A two-helix minibinder on the copper chaperone PCu(A)C: what each substitution does at the interface

The target here is the copper chaperone PCu(A)C from Vitreoscilla filiformis, possibly one domain of the full protein. Proteins of this family help deliver copper to cytochrome c oxidase in bacteria. Everything below, the structures as well as the direction of each binding change, comes from computation, and no experiment has confirmed it.

Target sequence: MRLGDLVLDHPYVVASTTDGTVALLHMKALRNTGAQADRLLGGHSPAAAAVTLYQHTADGQGGSVMRAAAALPLPAGSELALRHGPQSAGHLMLQGLRQPLRVGDTLSITLRFEKAGEVTFDASVVRPRS

Starting binder, 67 residues: SAAELRERMQEVIDFYSALLFYLAFKLAESGDEGERRELIRRIRGLIRELMRYLRYFDREFRRLARQ

This is the structural model for those sequences.
Amino acid sequence: MRLGDLVLDHPYVVASTTDGTVALLHMKALRNTGAQADRLLGGHSPAAAAVTLYQHTADGQGGSVMRAAAALPLPAGSELALRHGPQSAGHLMLQGLRQPLRVGDTLSITLRFEKAGEVTFDASVVRPRS
Amino acid sequence: SAAELRERMQEVIDFYSALLFYLAFKLAESGDEGERRELIRRIRGLIRELMRYLRYFDREFRRLARQ
Repeated sequence: MRLGDLVLDHPYVVASTTDGTVALLHMKALRNTGAQADRLLGGHSPAAAAVTLYQHTADGQGGSVMRAAAALPLPAGSELALRHGPQSAGHLMLQGLRQPLRVGDTLSITLRFEKAGEVTFDASVVRPRS
Repeated sequence: SAAELRERMQEVIDFYSALLFYLAFKLAESGDEGERRELIRRIRGLIRELMRYLRYFDREFRRLARQ
């Protein structure tokens, strides 16, 4: 998926079988191929009451700390990993889901960028990897 | 490989940590007894799921150590 100079690489939603009201939005990468810096500000979806942004920072011990964030910076020519794992720069959370999600479901999600504007895409639902 | 298994385990931990973090904040902010009981129920369920994954990873690490 592309919005101007921004590329959203393989977005996906991860859901648990136990809690049907929240889920995480990840993507393999978010790339800014342009010469202008941007910021990811958050999003929305008709499937959820809110889509909120979390930033990951290293804790100096080989792990990371997650914090709610108003924005994730996207410097010119940069790539952010927004997948699971220790090198992730962040994720988004879908909160107040209208109904529980099942593997194979597809959600419509809109993300908002400070400079590039909004992009709407479909994301498939998966379970945590094992 | 053990390195691949560690990465997979970290991804599961990251997922459940994010959900548990969110629910814990909601619990700390809740002033309603019914809401708090429901939040605790959700937290317990997620911890149970996480423990199931961790037991699986423990078995797999032990299997790799015998090879």

The binder is a pair of helices lying across a patch of target strands and loops. Helix 1 supplies the greasy centre: Phe15 sits against the target's Val14, Ala15, Ser16, Leu24 and Pro128, while Ala18, Leu19 and Tyr22 continue along the strands towards Met66, Met93 and Gln95. Near the start of that helix, Glu7 and Glu11 form salt bridges with target arginines (Arg83 for both, plus Arg129 for Glu11), Arg8 hydrogen-bonds to the backbone of Ser130, and Asp14 to the backbone of Gly85. Helix 2 covers the loops: Arg42 pairs with the target's Asp19, Glu49 hydrogen-bonds around Thr17 and Thr18, and Tyr53 rests on Pro128 and Ser130. Each variant below is compared with the incumbent, meaning the best design so far.

The first variant changes Arg42 to Val on helix 2. In the starting design, Arg42 makes a salt bridge with the target's Asp19 and a hydrogen bond to Thr21. The variant is predicted to bind more weakly, so the starting design stays the incumbent. The model doesn't settle on a trustworthy placement for Val42, but the likely reason is simple: valine has no charge to offer Asp19 and cannot hydrogen-bond through its side chain.

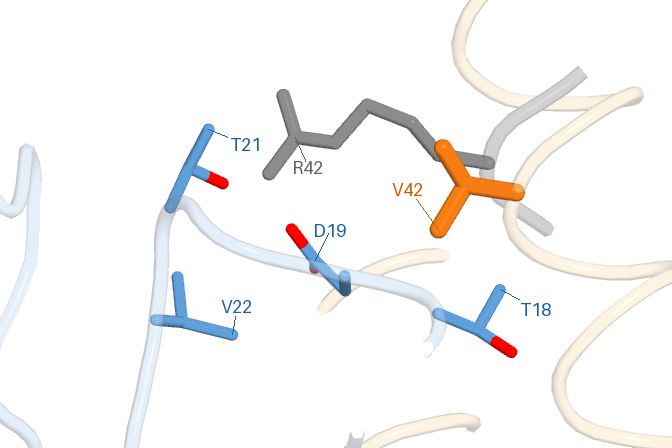
Close-up of Arg42 to Val, with the old side chain in gray, the new one in orange and target residues Thr18, Asp19, Thr21 and Val22 in blue. Dashes in these pictures mark polar contacts in a single prediction; the text follows the consensus of the predictions, so the two can differ.

Next comes Tyr22 to Leu on helix 1. Tyr22 lies over the target's Val22, Met93 and Gln95. The substitution is predicted to destabilize the complex, and the incumbent is unchanged. Again the new side chain has no reliable modelled position. Leucine is greasy but smaller, and lacks both the ring and the hydroxyl, so it probably covers this mixed patch less well.

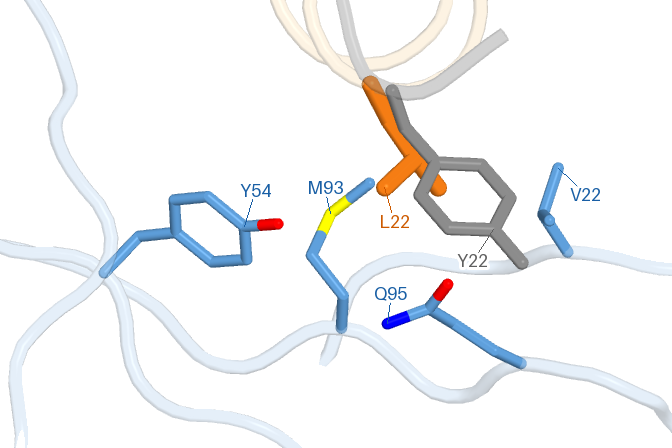
Close-up of Tyr22 to Leu beside target residues Val22, Tyr54, Met93 and Gln95.

The following variant carries two substitutions on helix 1, Asp14 to Gln and Phe15 to Met. Asp14 hydrogen-bonds to the backbone of the target's Gly85, and Phe15 fills the central contact with Val14, Ala15, Ser16, Leu24 and Pro128. Together they are predicted to bind more weakly, and neither is kept. The new contacts can't be read with confidence. The pair removes a negative charge and an aromatic ring at once, and this variant alone can't say which loss matters more.

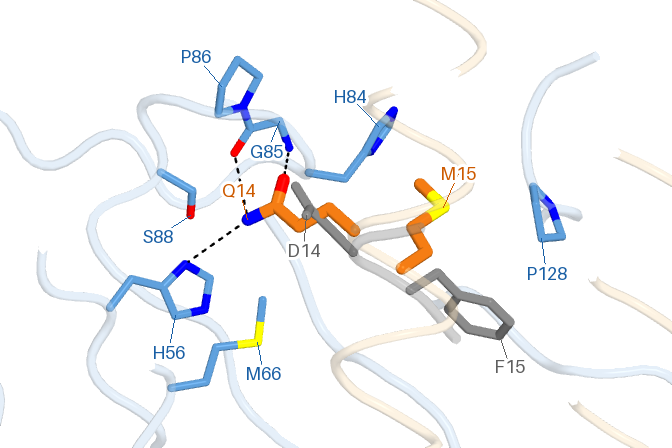
Close-up of Phe15 to Met and Asp14 to Gln, with target residues His84, Gly85, Met66 and Pro128 among those drawn.

Arg48 to Pro moves to helix 2, at a position with no lasting contact with the target. The variant is nonetheless predicted to bind more weakly, and the incumbent stands. Contacts don't explain this one. The plausible cause is internal: proline disrupts the middle of a helix, and this helix also carries Arg42, Glu49 and Tyr53.

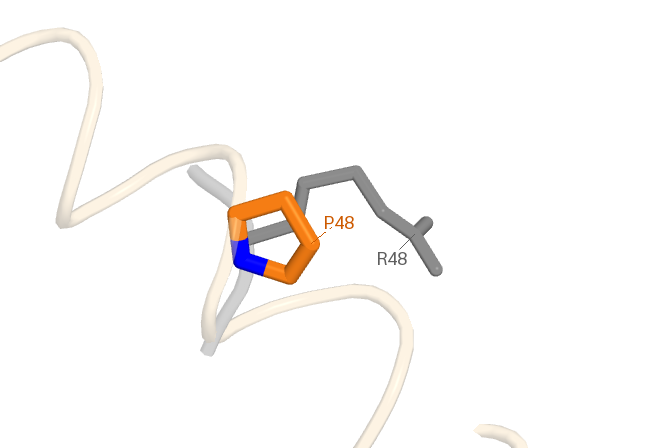
Close-up of Arg48 to Pro, where no target residue is close enough to be drawn.

Phe21 to Lys is on helix 1, where Phe21 only grazes the target's Tyr54 and Met66. This variant is predicted to bind more tightly, and it becomes the incumbent, so Lys21 is carried forward. The lysine now hydrogen-bonds to the backbone of Met66 and lies against its side chain. A long, polar-tipped side chain seems to use this spot better than a ring that made little contact.

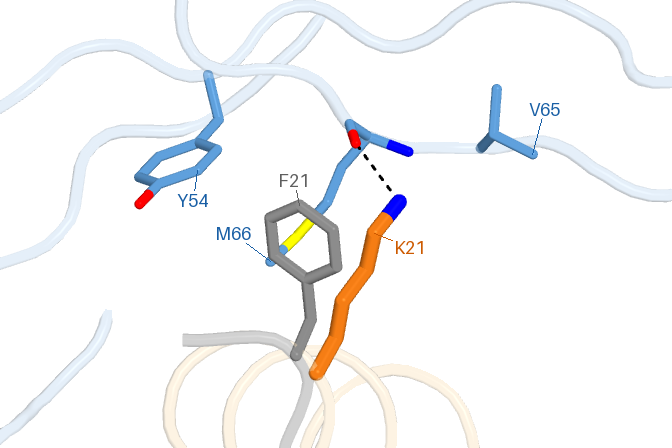
Close-up of Phe21 to Lys near target residues Tyr54, Val65 and Met66.

With Lys21 in place, the next variant changes Phe15 to Pro. Phe15 still touches Val14, Ala15, Ser16, Leu24 and Pro128 of the target. The substitution is predicted to destabilize the complex by a wide margin, and it is dropped. No dependable pose emerges for the new residue. Proline both removes the large aromatic side chain and is a poor fit inside a helix, so two faults probably add up.

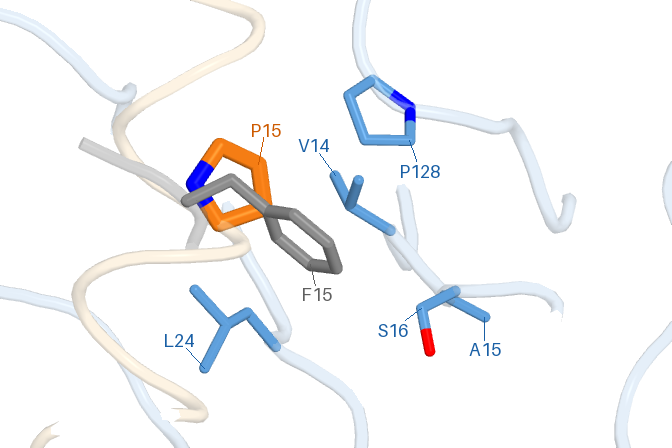
Close-up of Phe15 to Pro, laid onto the earlier design's pose, with target residues Val14, Ala15, Ser16, Leu24 and Pro128.

Another double variant pairs Tyr22 to Phe with Leu23 to Val, both on helix 1. Tyr22 covers the target's Val22, Met93 and Gln95, while Leu23 just brushes Asp19. The pair is predicted to bind more weakly, and the incumbent holds. Yet the listed contacts are the same before and after, so they don't account for the result. The tyrosine's missing hydroxyl is one candidate, but the change at 23 can't be ruled out.

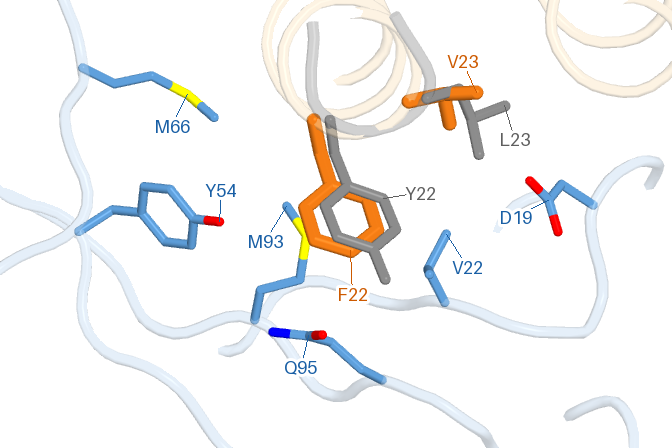
Close-up of Tyr22 to Phe and Leu23 to Val, with target residues Asp19, Val22, Met93 and Gln95 among those drawn.

Ala18 to Thr comes together with Tyr56 to His. Ala18, on helix 1, touches the target's Leu24 and Met66; Tyr56, on helix 2, has only a marginal contact with Ser130. This variant is predicted to stabilize the complex, and both substitutions join the incumbent. Thr18 keeps its old neighbours and adds His91, while His56 sits firmly against Ser130, as does the binder's Phe57. Tyr16 loses its contact with Pro128. The slightly larger threonine may fill space the alanine left open, but the two substitutions were not tested apart.

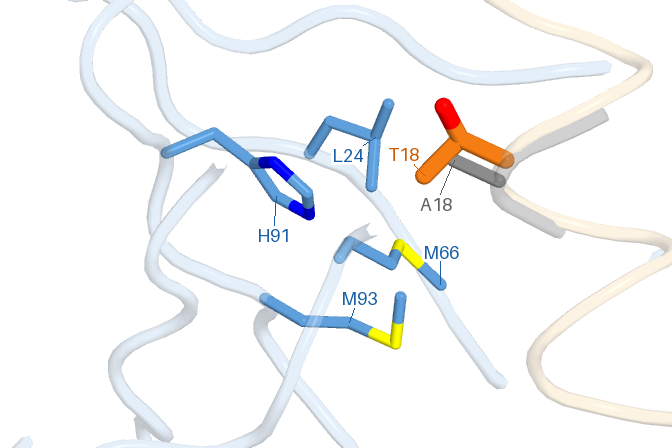
Close-up of Ala18 to Thr beside target residues Leu24, Met66, His91 and Met93.

The next variant combines Tyr16 to Phe on helix 1 with Phe57 to Arg on helix 2. In the incumbent, Tyr16 touches the target's Ser16 and Phe57 touches Ser130. The result is predicted to bind far more weakly, and neither substitution is kept. Phe16 shifts to Pro128, but Arg57 finds no stable partner on the target, and nearby contacts from Arg8, Glu49 and His56 disappear. Arg57 adds positive charge near a region containing the target's Arg129, which may hurt, though the blame can't be divided between the two.

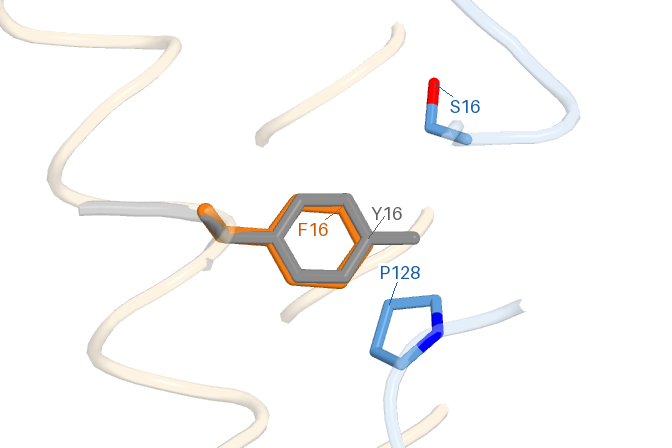
Close-up of Tyr16 to Phe with target residues Ser16 and Pro128.

Glu11 to Tyr and Glu49 to Thr are tried as a pair. Glu11 makes a salt bridge with the target's Arg129 and also touches His84; Glu49 hydrogen-bonds to Thr17 and Thr18. The variant is predicted to destabilize the complex strongly, so the incumbent keeps both glutamates. The replacements have no clear modelled contacts. Both substitutions remove negative charge facing a target surface with several arginines, which probably costs attraction, but their shares are unknown.

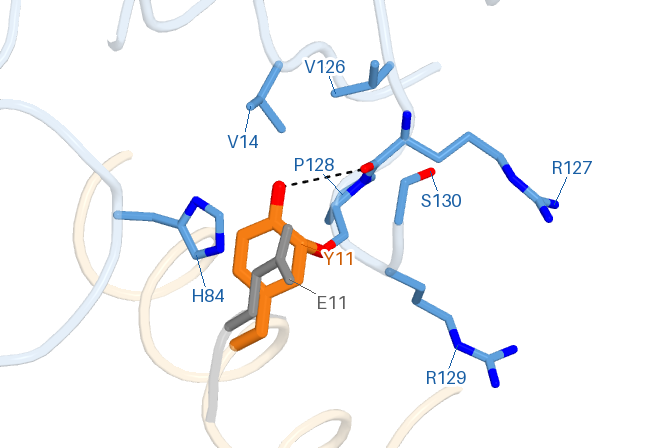
Close-up of Glu11 to Tyr, with target residues His84, Arg127, Pro128 and Arg129 among those drawn.

Now Arg8 to Met is paired with Phe15 to Val, both on helix 1. Arg8 lies against Arg129 and Ser130 of the target, with its charge close to the like charge of Arg129; Phe15 holds its usual five neighbours. The pair is predicted to bind more weakly, and is set aside. Met8 keeps the same two neighbours, so removing the like charge brings no net gain here. Val15 reaches Val14, His84 and Pro128 but loses Ala15, Ser16 and Leu24, which fits a side chain too small for the site.

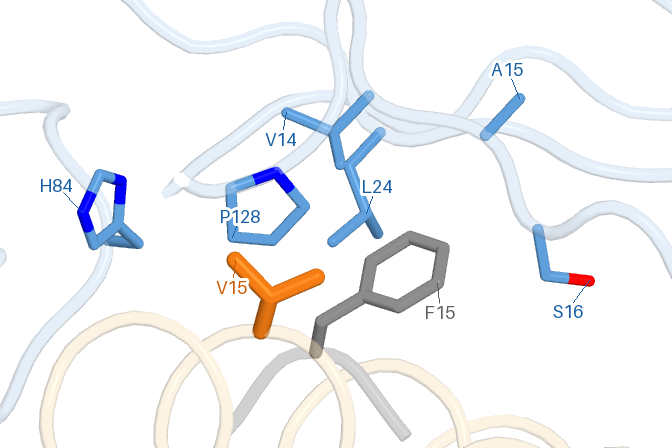
Close-up of Phe15 to Val, with target residues Val14, Leu24, His84 and Pro128 among those drawn.

Phe15 to Val is then tried alone, on the same incumbent and from the same five contacts. It is predicted to bind far more weakly, a larger drop than in the pair, and is not kept. Val15 now touches only Val14 and Pro128. Asp14 gains contacts with His84 and Gly85, but these evidently don't compensate. The isolated result supports the view that valine is too small here.

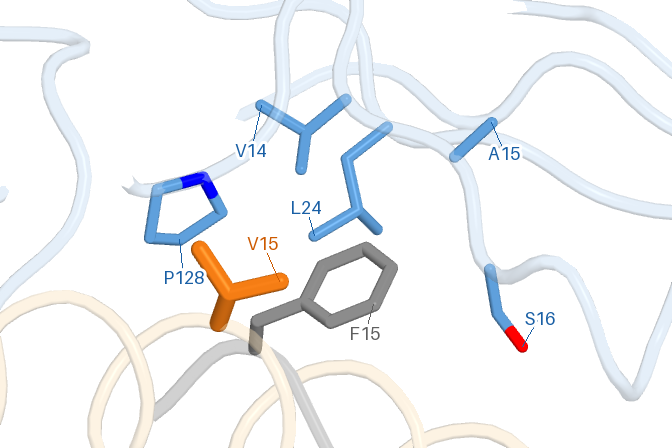
Close-up of Phe15 to Val alone, with target residues Val14, Ala15, Ser16, Leu24 and Pro128.

Phe15 to Leu asks whether a bigger aliphatic side chain will do in place of the same phenylalanine. The variant is predicted to destabilize the complex, again by a large margin, and the incumbent is unchanged. Leu15 retains Val14, Leu24 and Pro128 but loses Ala15 and Ser16. Greasiness alone seems insufficient; the size and flat shape of an aromatic ring probably matter.

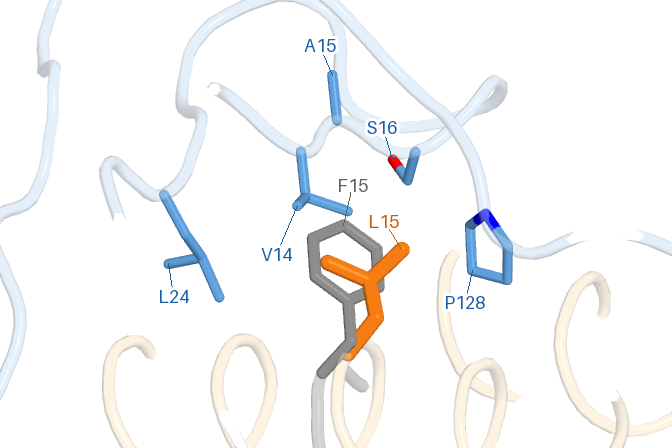
Close-up of Phe15 to Leu, with target residues Val14, Ala15, Ser16, Leu24 and Pro128.

Tyr53 to Thr returns to helix 2, where Tyr53 rests against the target's Ser130. The substitution is predicted to bind more weakly, and it is not carried forward. Thr53 scarcely reaches Ser130. The binder's Val12 picks up a contact there, while Tyr16 loses one with Ser16. The short threonine probably leaves uncovered some of the surface that tyrosine shields.

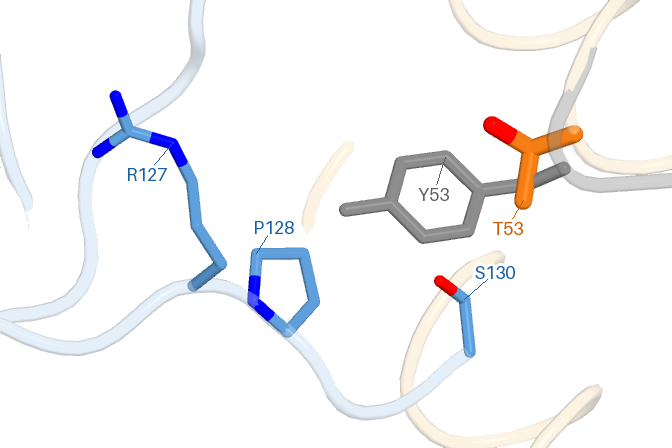
Close-up of Tyr53 to Thr near target residues Arg127, Pro128 and Ser130.

Val12 to Ala concerns helix 1, where Val12 sits against the target's Pro128. This variant is predicted to bind far more tightly, and Ala12 enters the incumbent. Ala12 itself has little contact with Pro128. Instead Glu11 now meets Pro128, Asp14 meets His84 and Arg42 lies closer along Asp19, although Tyr16 loses Ser16. A likely reading is that the smaller side chain lets its neighbours approach better.

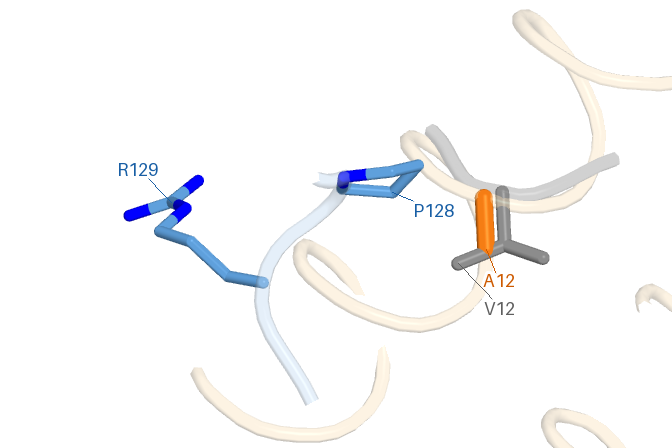
Close-up of Val12 to Ala beside target residues Pro128 and Arg129.

The last variant joins Leu5 to Ala and Arg8 to Lys, both on helix 1. Leu5 has no settled contact with the target; Arg8 touches Arg129 and hydrogen-bonds to the backbone of Ser130. The pair is predicted to bind far more weakly, and the incumbent survives. Lys8 still touches Arg129 but loses the hydrogen bond to Ser130, a plausible part of the cost. Ala5 makes no steady contact either, so its share is unclear.

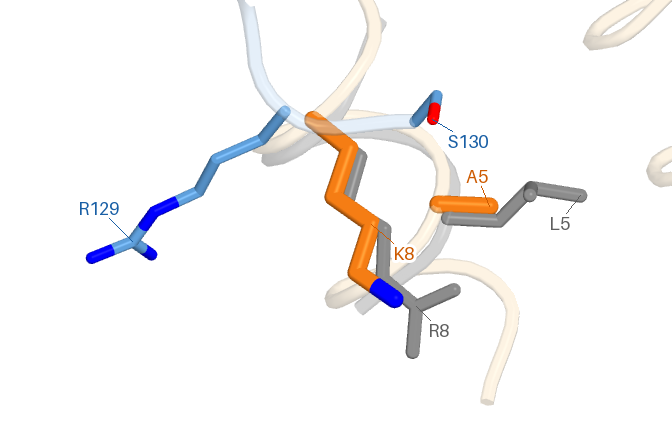
Close-up of Arg8 to Lys and Leu5 to Ala, with target residues Arg129 and Ser130.

The best design overall is therefore the one with Ala12, Thr18, Lys21 and His56, predicted to bind far more tightly than the starting design.

Final binder: SAAELRERMQEAIDFYSTLLKYLAFKLAESGDEGERRELIRRIRGLIRELMRYLRHFDREFRRLARQ

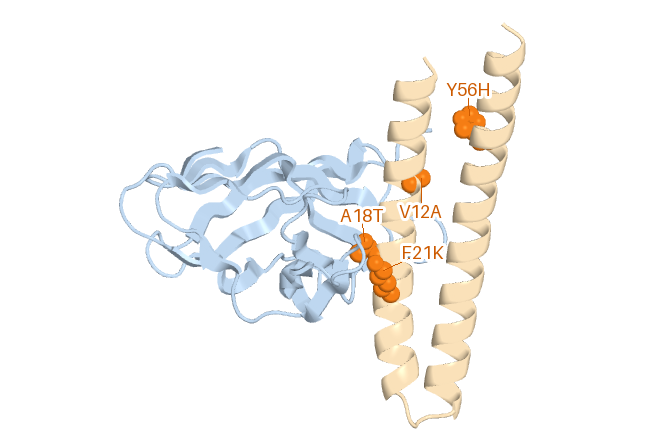
The whole final complex, with the target in pale blue, the binder in pale orange and the side chains that differ from the start as orange spheres.

What does this target want from a binder? The predictions favor a large aromatic side chain at the centre, against the target's Val14, Ala15, Ser16, Leu24 and Pro128. Phenylalanine at 15 is the clearest case, since valine, leucine and proline each fail there on their own. Tyrosine suits position 22, over Val22, Met93 and Gln95: leucine is worse alone, and phenylalanine is worse in company with a change at 23. Tyrosine also suits position 53, by Pro128 and Ser130, where threonine falls short.

Charge should complement the loops. Arginine at 42 answers Asp19, and valine does not replace it. Glutamates at 11 and 49 face a surface containing Arg127 and Arg129, and losing both is predicted to be costly, though neither was tested alone. Asp14 and Arg8 reach backbone groups of Gly85 and Ser130 and look worth keeping, but their replacements were only tried alongside other changes. The same doubt covers Tyr16 and Phe57.

At the margins, modest changes can pay. Lysine at 21 is favored over phenylalanine near Met66, and alanine at 12 over valine, which suggests that less bulk beside Pro128 can help the neighbours. Threonine at 18 and histidine at 56 are favored as a pair. What to avoid is shrinking the central aromatic, dropping the charge that faces Asp19, and placing proline within either helix, even where the residue doesn't touch the target.